A leucine ends the chain of this target, a PucR family transcriptional regulator from an unclassified Streptomyces (possibly just one domain of it). That leucine lies at the edge of a largely helical site, where nonpolar side chains mix with arginines and glutamates. The binder is a 71-residue minibinder with three helices.

Target: MRLEPERRVFAVAELRVPQLVAMAVRQERARCAEALLSGLHEREDWPVLRETLVAWAECGFQLVGTARRLAVHRNTLLYRLAKIEELSTRDVRDPRTAMALYLACLADAL

Starting binder: SSEAELEARLEEVRERLLREYRFFRRMYERALSEGADEEEIEFLRQAIEALGSGEAYEFVVELARRKRAAQ

Folding the sequences together gives this model.
Amino acid sequence: MRLEPERRVFAVAELRVPQLVAMAVRQERARCAEALLSGLHEREDWPVLRETLVAWAECGFQLVGTARRLAVHRNTLLYRLAKIEELSTRDVRDPRTAMALYLACLADAL
Amino acid sequence: SSEAELEARLEEVRERLLREYRFFRRMYERALSEGADEEEIEFLRQAIEALGSGEAYEFVVELARRKRAAQ
Repeated sequence: MRLEPERRVFAVAELRVPQLVAMAVRQERARCAEALLSGLHEREDWPVLRETLVAWAECGFQLVGTARRLAVHRNTLLYRLAKIEELSTRDVRDPRTAMALYLACLADAL
Repeated sequence: SSEAELEARLEEVRERLLREYRFFRRMYERALSEGADEEEIEFLRQAIEALGSGEAYEFVVELARRKRAAQ
């Protein structure tokens, strides 16, 4: 089963995403994960974008559940996800990409 | 108190990753029963391995330690 049915698994500038999940313990992979947040981390609204990414992964990549957790309308969530996709140049609806960004968010918040 | 605060945050990370592990376990079981394609099965298996082995947690911990050392 595909976690996001409309996305293409192979068309990623994120060719390293599946490997990031498997390679999480290595120093070189930490640099790759930090690069994933490039373009996002510098934003004034980064805390909102980070919260969105965390909720997205923790709510199983589902719009209704994520919007409920964030206490926002579904359209607000769609806007935030689209902004993250534009700023990161990554398909956030791809579960592989979303999980990599999630781990990076957890590390960044520490 | 900043060490204690970091340790409390790390424990929260462990709990979050355990919930993700359980989520991916359920997705994997569902994918097998529904006959998902091999690429999806392989992704789920790799995610379960990284989460279950502690590799994902160790990655987060290592990055946090490097941030603290750079301060």

All structures and outcomes here are computed, so each verdict reflects a modelled interface and no laboratory measurement. Every replacement is in the binder, and each variant is compared with the reference, the best design so far, which is initially the starting binder.

## Variant 1: two phenylalanines and a lysine

Q: F24 rests on target F61 and M99, F59 lies against target A24, V25, R29 and L103, and K67 hydrogen-bonds to the backbone of target D108 and L110. What follows from F24→Q, F59→N and K67→A?

A: The set is predicted to diminish binding greatly. The binder shifts, and the new residues only graze the target. Losing nonpolar surface and backbone hydrogen bonds probably hurts, though their shares cannot be separated.

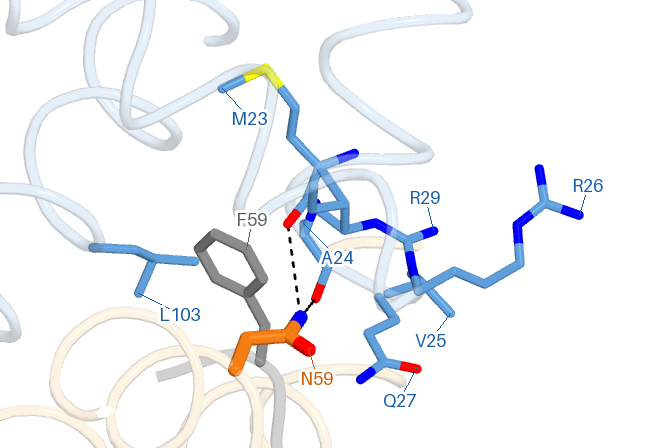
F59→N near target A24, V25, R29 and L103, with the old side chain gray, the new one orange and target residues blue. These views use one predicted model apiece and draw its polar contacts as dashes; the text goes by what most predictions agree on, which may be fewer bonds.

## Variant 2: the end of helix 1

Q: Binder A31, E34 and A36 have no stable contact with the target. Do A31→I, E34→D and A36→W matter?

A: They are predicted to diminish binding sharply, and the binder can no longer be placed reliably. Contacts do not explain this; the binder's own fold may be disturbed.

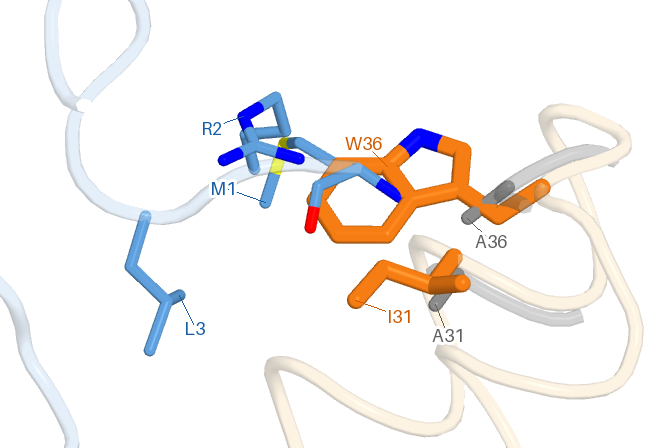
A36→W and A31→I, laid onto the earlier pose, near target M1, R2 and L3.

## Variant 3: the aromatic contacts

Q: Binder F24 touches target F61 and M99, F43 touches target P95 and R96, F59 reaches target R29 and L103, and A31 is free. What about F24→L, A31→I, F43→M and F59→Y?

A: A large drop in binding is predicted, with no dependable placement. Altering these rings together may spoil the fit, but A31→I, shared with variant 2, is also a suspect.

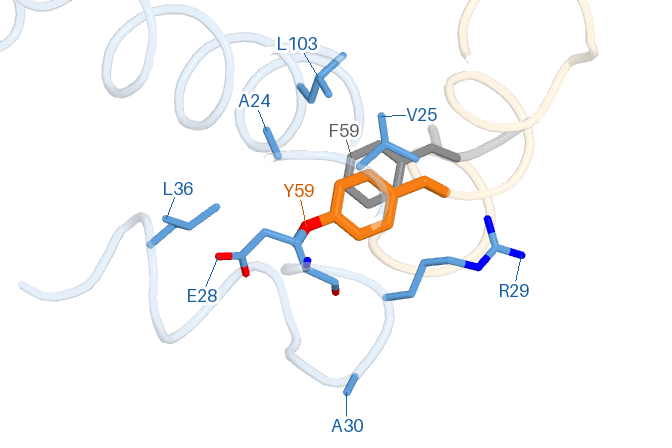
F59→Y beside target A24, V25, R29 and L103.

## Variant 4: the periphery

Q: Binder R30 makes no lasting contact, Q46 brushes target P18 and V21, and R66 brushes target A30. How do R30→M, Q46→F and R66→H fare?

A: Predicted binding is essentially unchanged. F46 settles against target R96, while M30 and H66 hold no contact. These positions seem to contribute little in this pose.

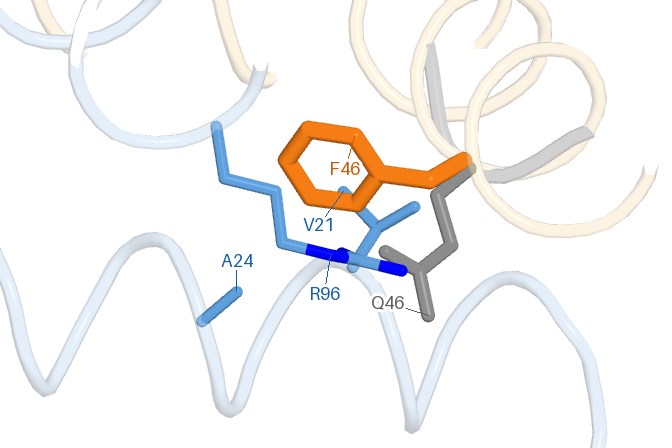
Q46→F near target V21, A24 and R96, with the old binder laid onto the new pose.

## Variant 5: alanine 64

Q: Binder A64 sits against target L110. What does A64→I do?

A: This one replacement is predicted to diminish binding greatly. I64 touches target A107 and L110, but the binder moves and its L10 loses target L110. The space probably suits a small side chain better than a bulky, branched one.

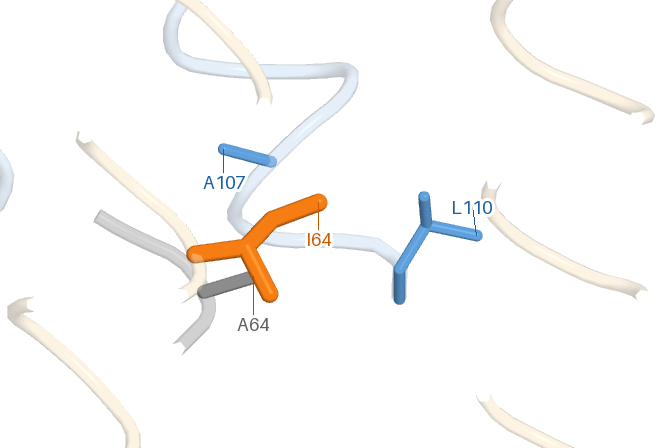
A64→I beside target A107 and L110.

## Variant 6: arginine 9

Q: Binder R9 hydrogen-bonds to the backbone of target A109 and leans on L110. How does R9→Y compare?

A: Tyrosine is predicted to diminish binding. It hydrogen-bonds to the backbone of target L106 and touches L106, A109 and L110. Despite some new contacts elsewhere, binder L10 loses target L110 and binder L17 loses target L106, suggesting that the ring displaces useful leucine packing.

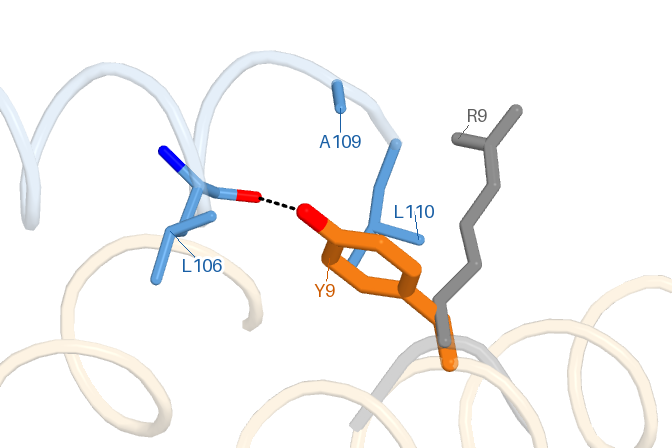
R9→Y with target L106, A109 and L110, the old binder laid onto the new pose.

## Variant 7: acids on helix 2

Q: Binder E40 touches target M1 and R2 and hydrogen-bonds to the R2 backbone, while R30 and E39 have no regular partner. What comes of R30→W, E39→D and E40→Q?

A: Together they are predicted to diminish binding. W30 and Q40 hold no contact, and D39 only skims target R96. Releasing the start of the target chain is a plausible cause, though untested alone.

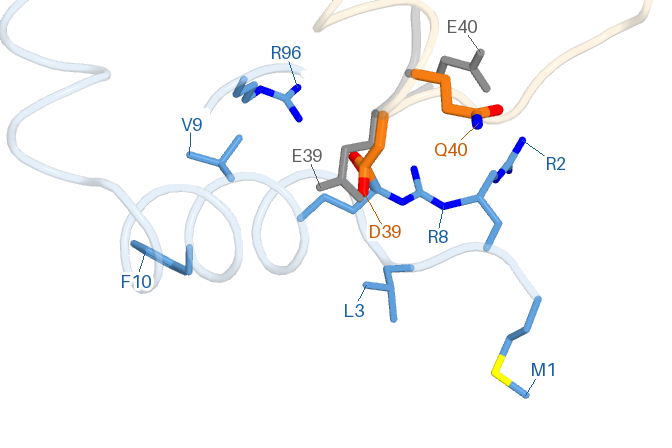
E40→Q and E39→D near target M1, R2 and R96.

## Variant 8: arginine 16

Q: Binder R16 forms a salt bridge with target E58, although target R69 is close by. What is the effect of R16→G?

A: Binding is predicted to diminish steeply, and the binder's position becomes uncertain. Glycine removes the charge pair and tends to loosen helices; either could be responsible.

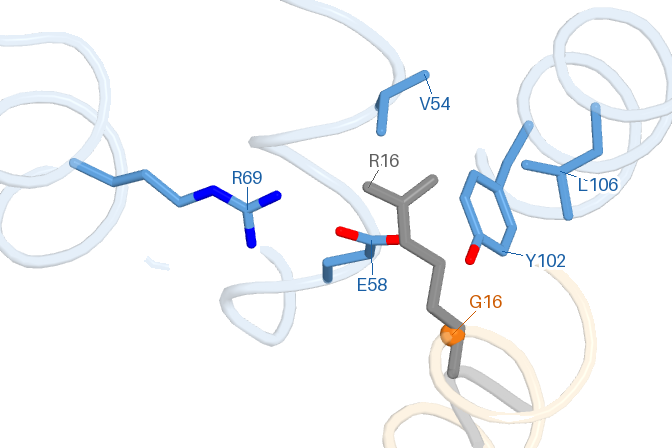
R16→G near target E58, R69 and Y102.

## Variant 9: a binder loop

Q: D37, between helices 1 and 2, has no persistent target contact. What does D37→P change?

A: Proline is predicted to boost binding, and this variant becomes the reference. P37 also stays clear of the target, so contacts offer no explanation. It may stiffen the loop and steady the neighbouring helices.

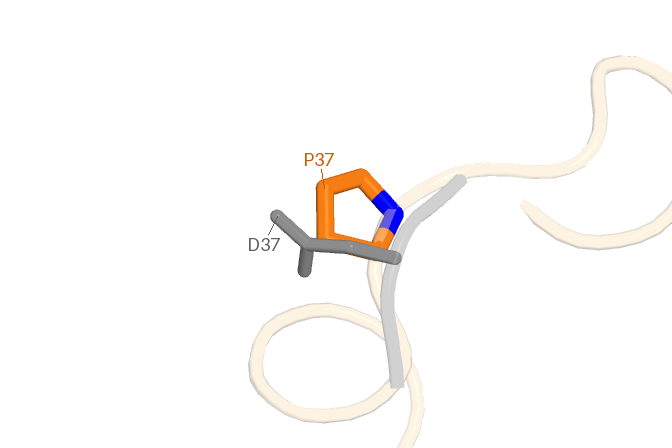
D37→P, with the old binder laid onto the new pose and no target residue near enough to draw.

## Variant 10: valine 60

Q: Binder V60, in helix 3, nestles against target L103, L106 and A107. What happens with V60→P?

A: Here proline is predicted to diminish binding severely, leaving no trustworthy pose. It cannot donate a backbone hydrogen bond, so it probably distorts the helix just where it meets this nonpolar patch.

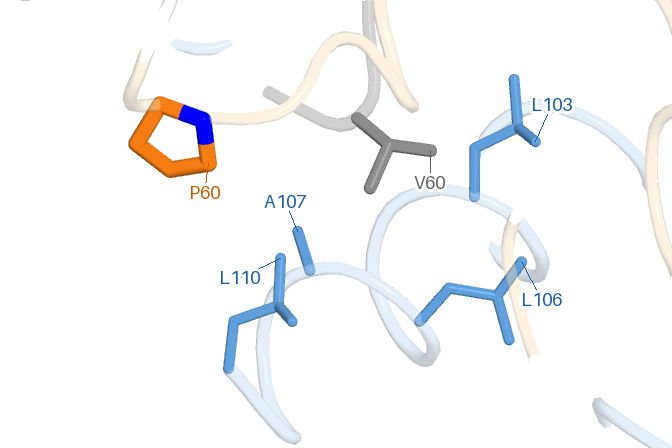
V60→P, laid onto the earlier pose, beside target L103, L106 and A107.

## Variant 11: helices 1 and 3

Q: Binder R9 touches target L110, E20 lies against target Y102 and like-charged E58, and A64 meets target A107 and L110. The binder's own E58 is free. What do R9→T, E20→D, E58→Q and A64→V yield?

A: Much diminished binding is predicted, without a settled pose. V64 may crowd the target as I64 seemed to, and D20 keeps the negative charge, but no single cause is established.

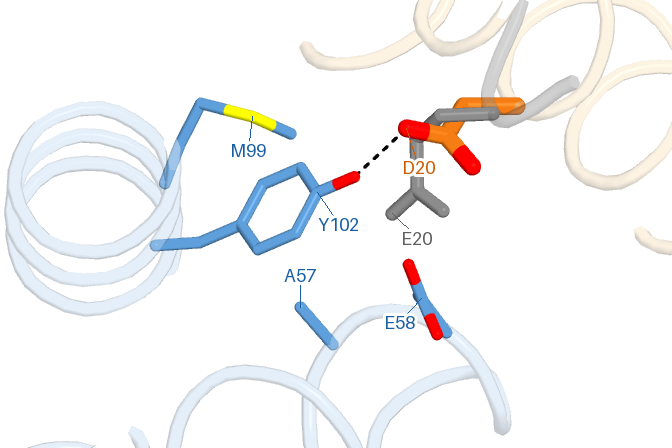
E20→D near target E58, M99 and Y102.

## Variant 12: phenylalanine 43

Q: Binder F43 now covers target F61, P95 and R96. How does F43→T fare?

A: The replacement is predicted to diminish binding. T43 keeps target P95 and hydrogen-bonds to R96, but loses F61. A short polar side chain probably covers this nonpolar surface less well.

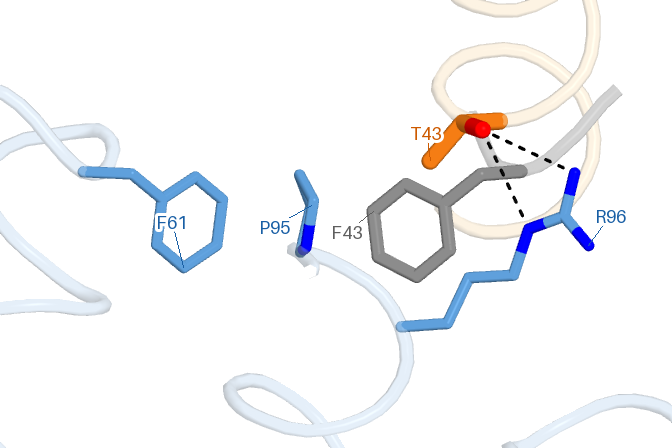
F43→T beside target F61, P95 and R96.

## Variant 13: positions 24, 43 and 46

Q: Binder F24 contacts target F61 and M99, F43 contacts target F61, P95 and R96, and Q46 hydrogen-bonds to target R96. What results from F24→M, F43→M and Q46→K?

A: The combination is predicted to boost binding, and all three replacements enter the reference. The binder shifts: M24 meets target E58 and G60, M43 holds target F61 and P95, and K46 lies on target P95. Binder M27 gains target C59, while binder L17 and V60 lose target L106. Flexible side chains may permit a better seating, though none earns individual credit.

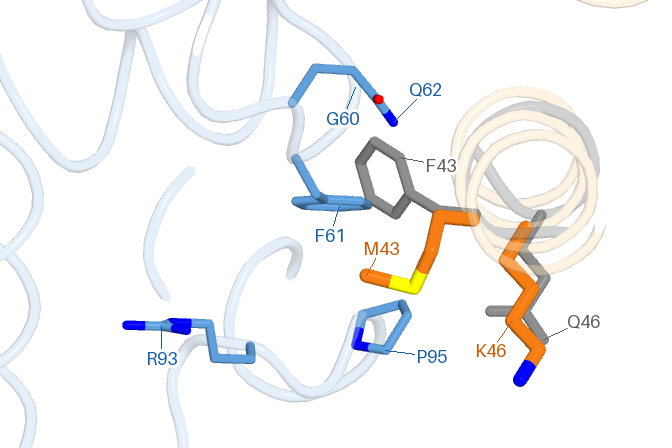
F43→M and Q46→K near target F61, Q62 and P95, with the old binder laid onto the new pose.

## Variant 14: position 9 again

Q: Binder R9 touches target L110 and hydrogen-bonds to the backbone of target A109. Does R9→K make a difference?

A: Predicted binding holds about level, and the reference keeps arginine. K9 retains target L110 without the hydrogen bond, so that bond appears dispensable when a long, positive side chain remains.

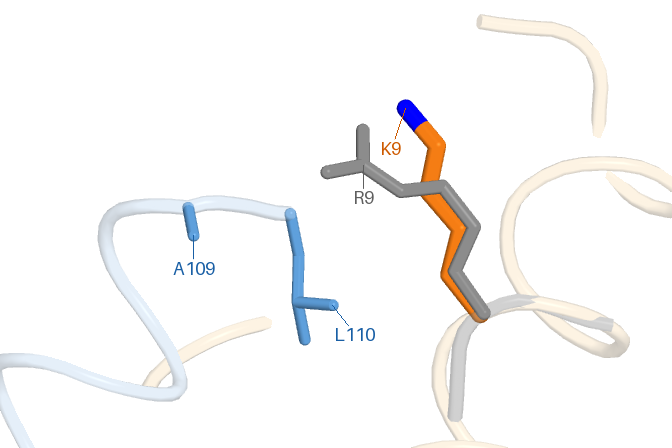
R9→K beside target A109 and L110.

## Variant 15: a glutamate and three methionines

Q: Binder E20 sits by target E58, M24 touches target E58 and G60, M27 touches target C59, and M43 touches target F61 and P95. What about E20→S, M24→Y, M27→L and M43→T?

A: This set is predicted to diminish binding greatly. S20 hydrogen-bonds to target Y102, and Y24 to the backbone of target A57. T43 keeps its partners, but L27 only grazes target G60, and binder L44 and A47 lose target G60 and F61. Looser packing around that loop may outweigh the new bonds.

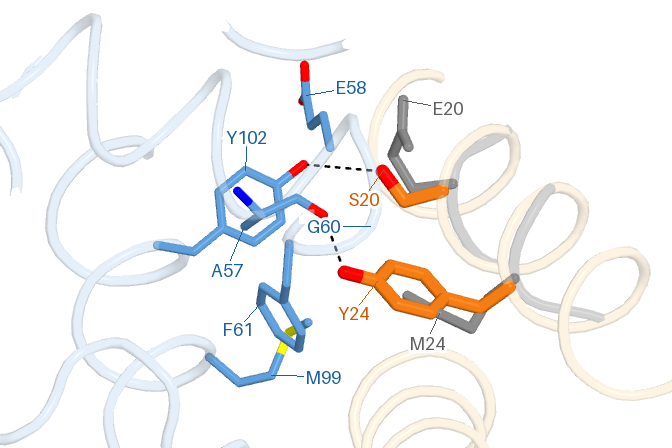
M24→Y and E20→S near target A57, G60, M99 and Y102, the old binder laid onto the new pose.

## Variant 16: positions 20, 23, 24 and 59

Q: Binder E20, F23 and M24 all border target E58, F23 only lightly, while F59 spans target R29, A30, A33, A100 and L103. What do E20→T, F23→M, M24→Y and F59→I achieve?

A: They are predicted to boost binding, and all join the reference. T20 touches and hydrogen-bonds to target Y102, and M23 lies on target E58 and C59. Y24 hydrogen-bonds to the backbone of target A57 and covers G60 and M99, while I59 keeps target R29, A30 and L103. Removing the repulsion between glutamates probably helps. Yet variant 15 also did that and carried Y24, so the surrounding residues seem to matter.

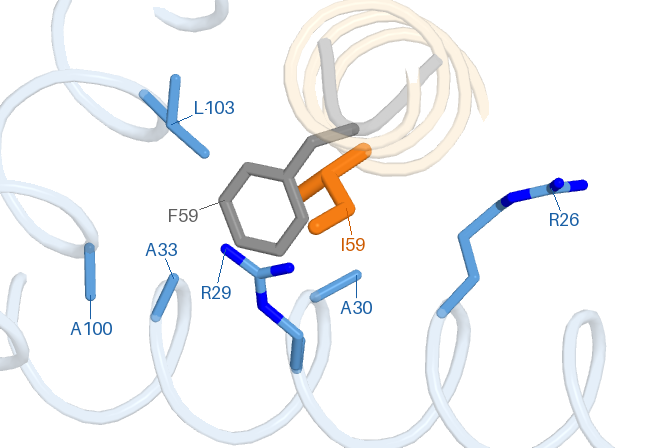
F59→I among target R29, A30, A33 and L103.

## Variant 17: three earlier residues

Q: Binder T20 hydrogen-bonds to target Y102, M23 touches target E58 and C59, and K46 touches target P95. What follows from T20→E, M23→F and K46→Q?

A: These reversions are predicted to diminish binding greatly. E20 again faces target E58 and makes no hydrogen bond to Y102, F23 moves to target G60, and Q46 just brushes target R96. Binder Y24 also loses target G60. Renewed repulsion is a likely contributor, though it is not isolated.

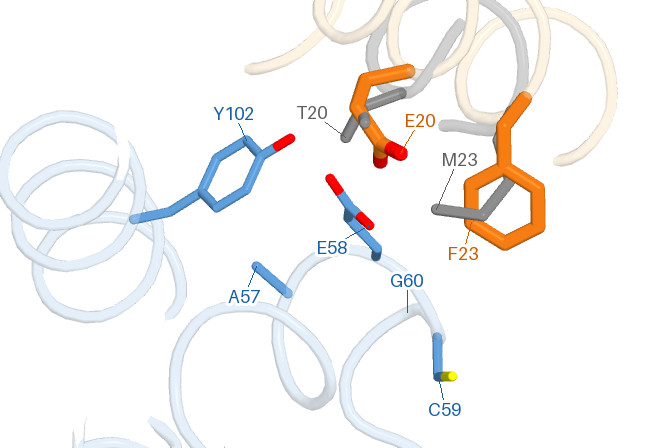
T20→E and M23→F near target E58, C59, G60 and Y102.

## Variant 18: along helix 1

Q: Binder R9 hydrogen-bonds to target A109, L10 skims target L110, R16 pairs with target E58, and Y24 engages target A57, G60 and M99. How do R9→K, L10→I, R16→A and Y24→K fare?

A: The prediction is for strongly diminished binding. K9, I10 and K24 make only glancing contact. A16 touches target L106 and makes a backbone hydrogen bond to target Y102, while binder R19 takes over the salt bridge. Since R9→K alone was neutral in an earlier reference, losing R16 or Y24 is the likelier cause.

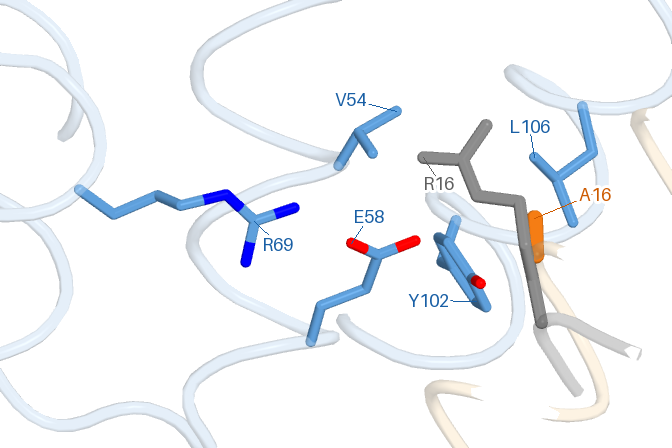
R16→A near target E58, Y102 and L106.

## What the target wants

Variant 16 is the best design, with a confidently modelled interface and far stronger predicted binding than the start. It carries E20→T, F23→M, F24→Y, D37→P, F43→M, Q46→K and F59→I.

Final binder: SSEAELEARLEEVRERLLRTYRMYRRMYERALSEGAPEEEIEMLRKAIEALGSGEAYEIVVELARRKRAAQ

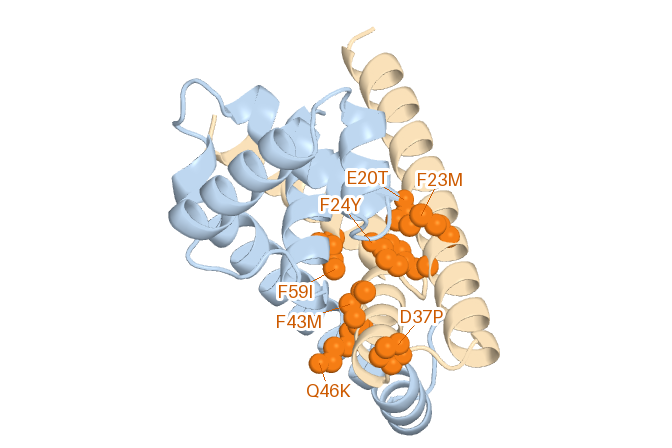
The final complex, with the target pale blue, the binder pale orange and side chains that differ from the start as orange spheres.

The predictions favor a nonpolar centre, with binder L17, L51, A56, I59, V60 and L63 covering target M99, Y102, L103, L106 and A107. At the target loop around G60 and F61, they favor methionines at binder positions 23, 27 and 43, with Y24 hydrogen-bonding to the backbone of target A57. Position 20 does best with a small, neutral hydroxyl side chain facing target Y102. Most of these preferences come from grouped replacements or retained contacts, so they are tentative.

Around the rim, the favored design pairs binder R16 with target E58, binder E55 with target R26, and binder R66 with target E34. Arginine or lysine at position 9, along with K67, engages the end of the target chain. Proline suits binder loop position 37.

The predictions argue against tyrosine at 9, glycine at 16, threonine at 43, proline at 60 and branched bulk at 64, and, less certainly, against an acid at 20 beside target E58.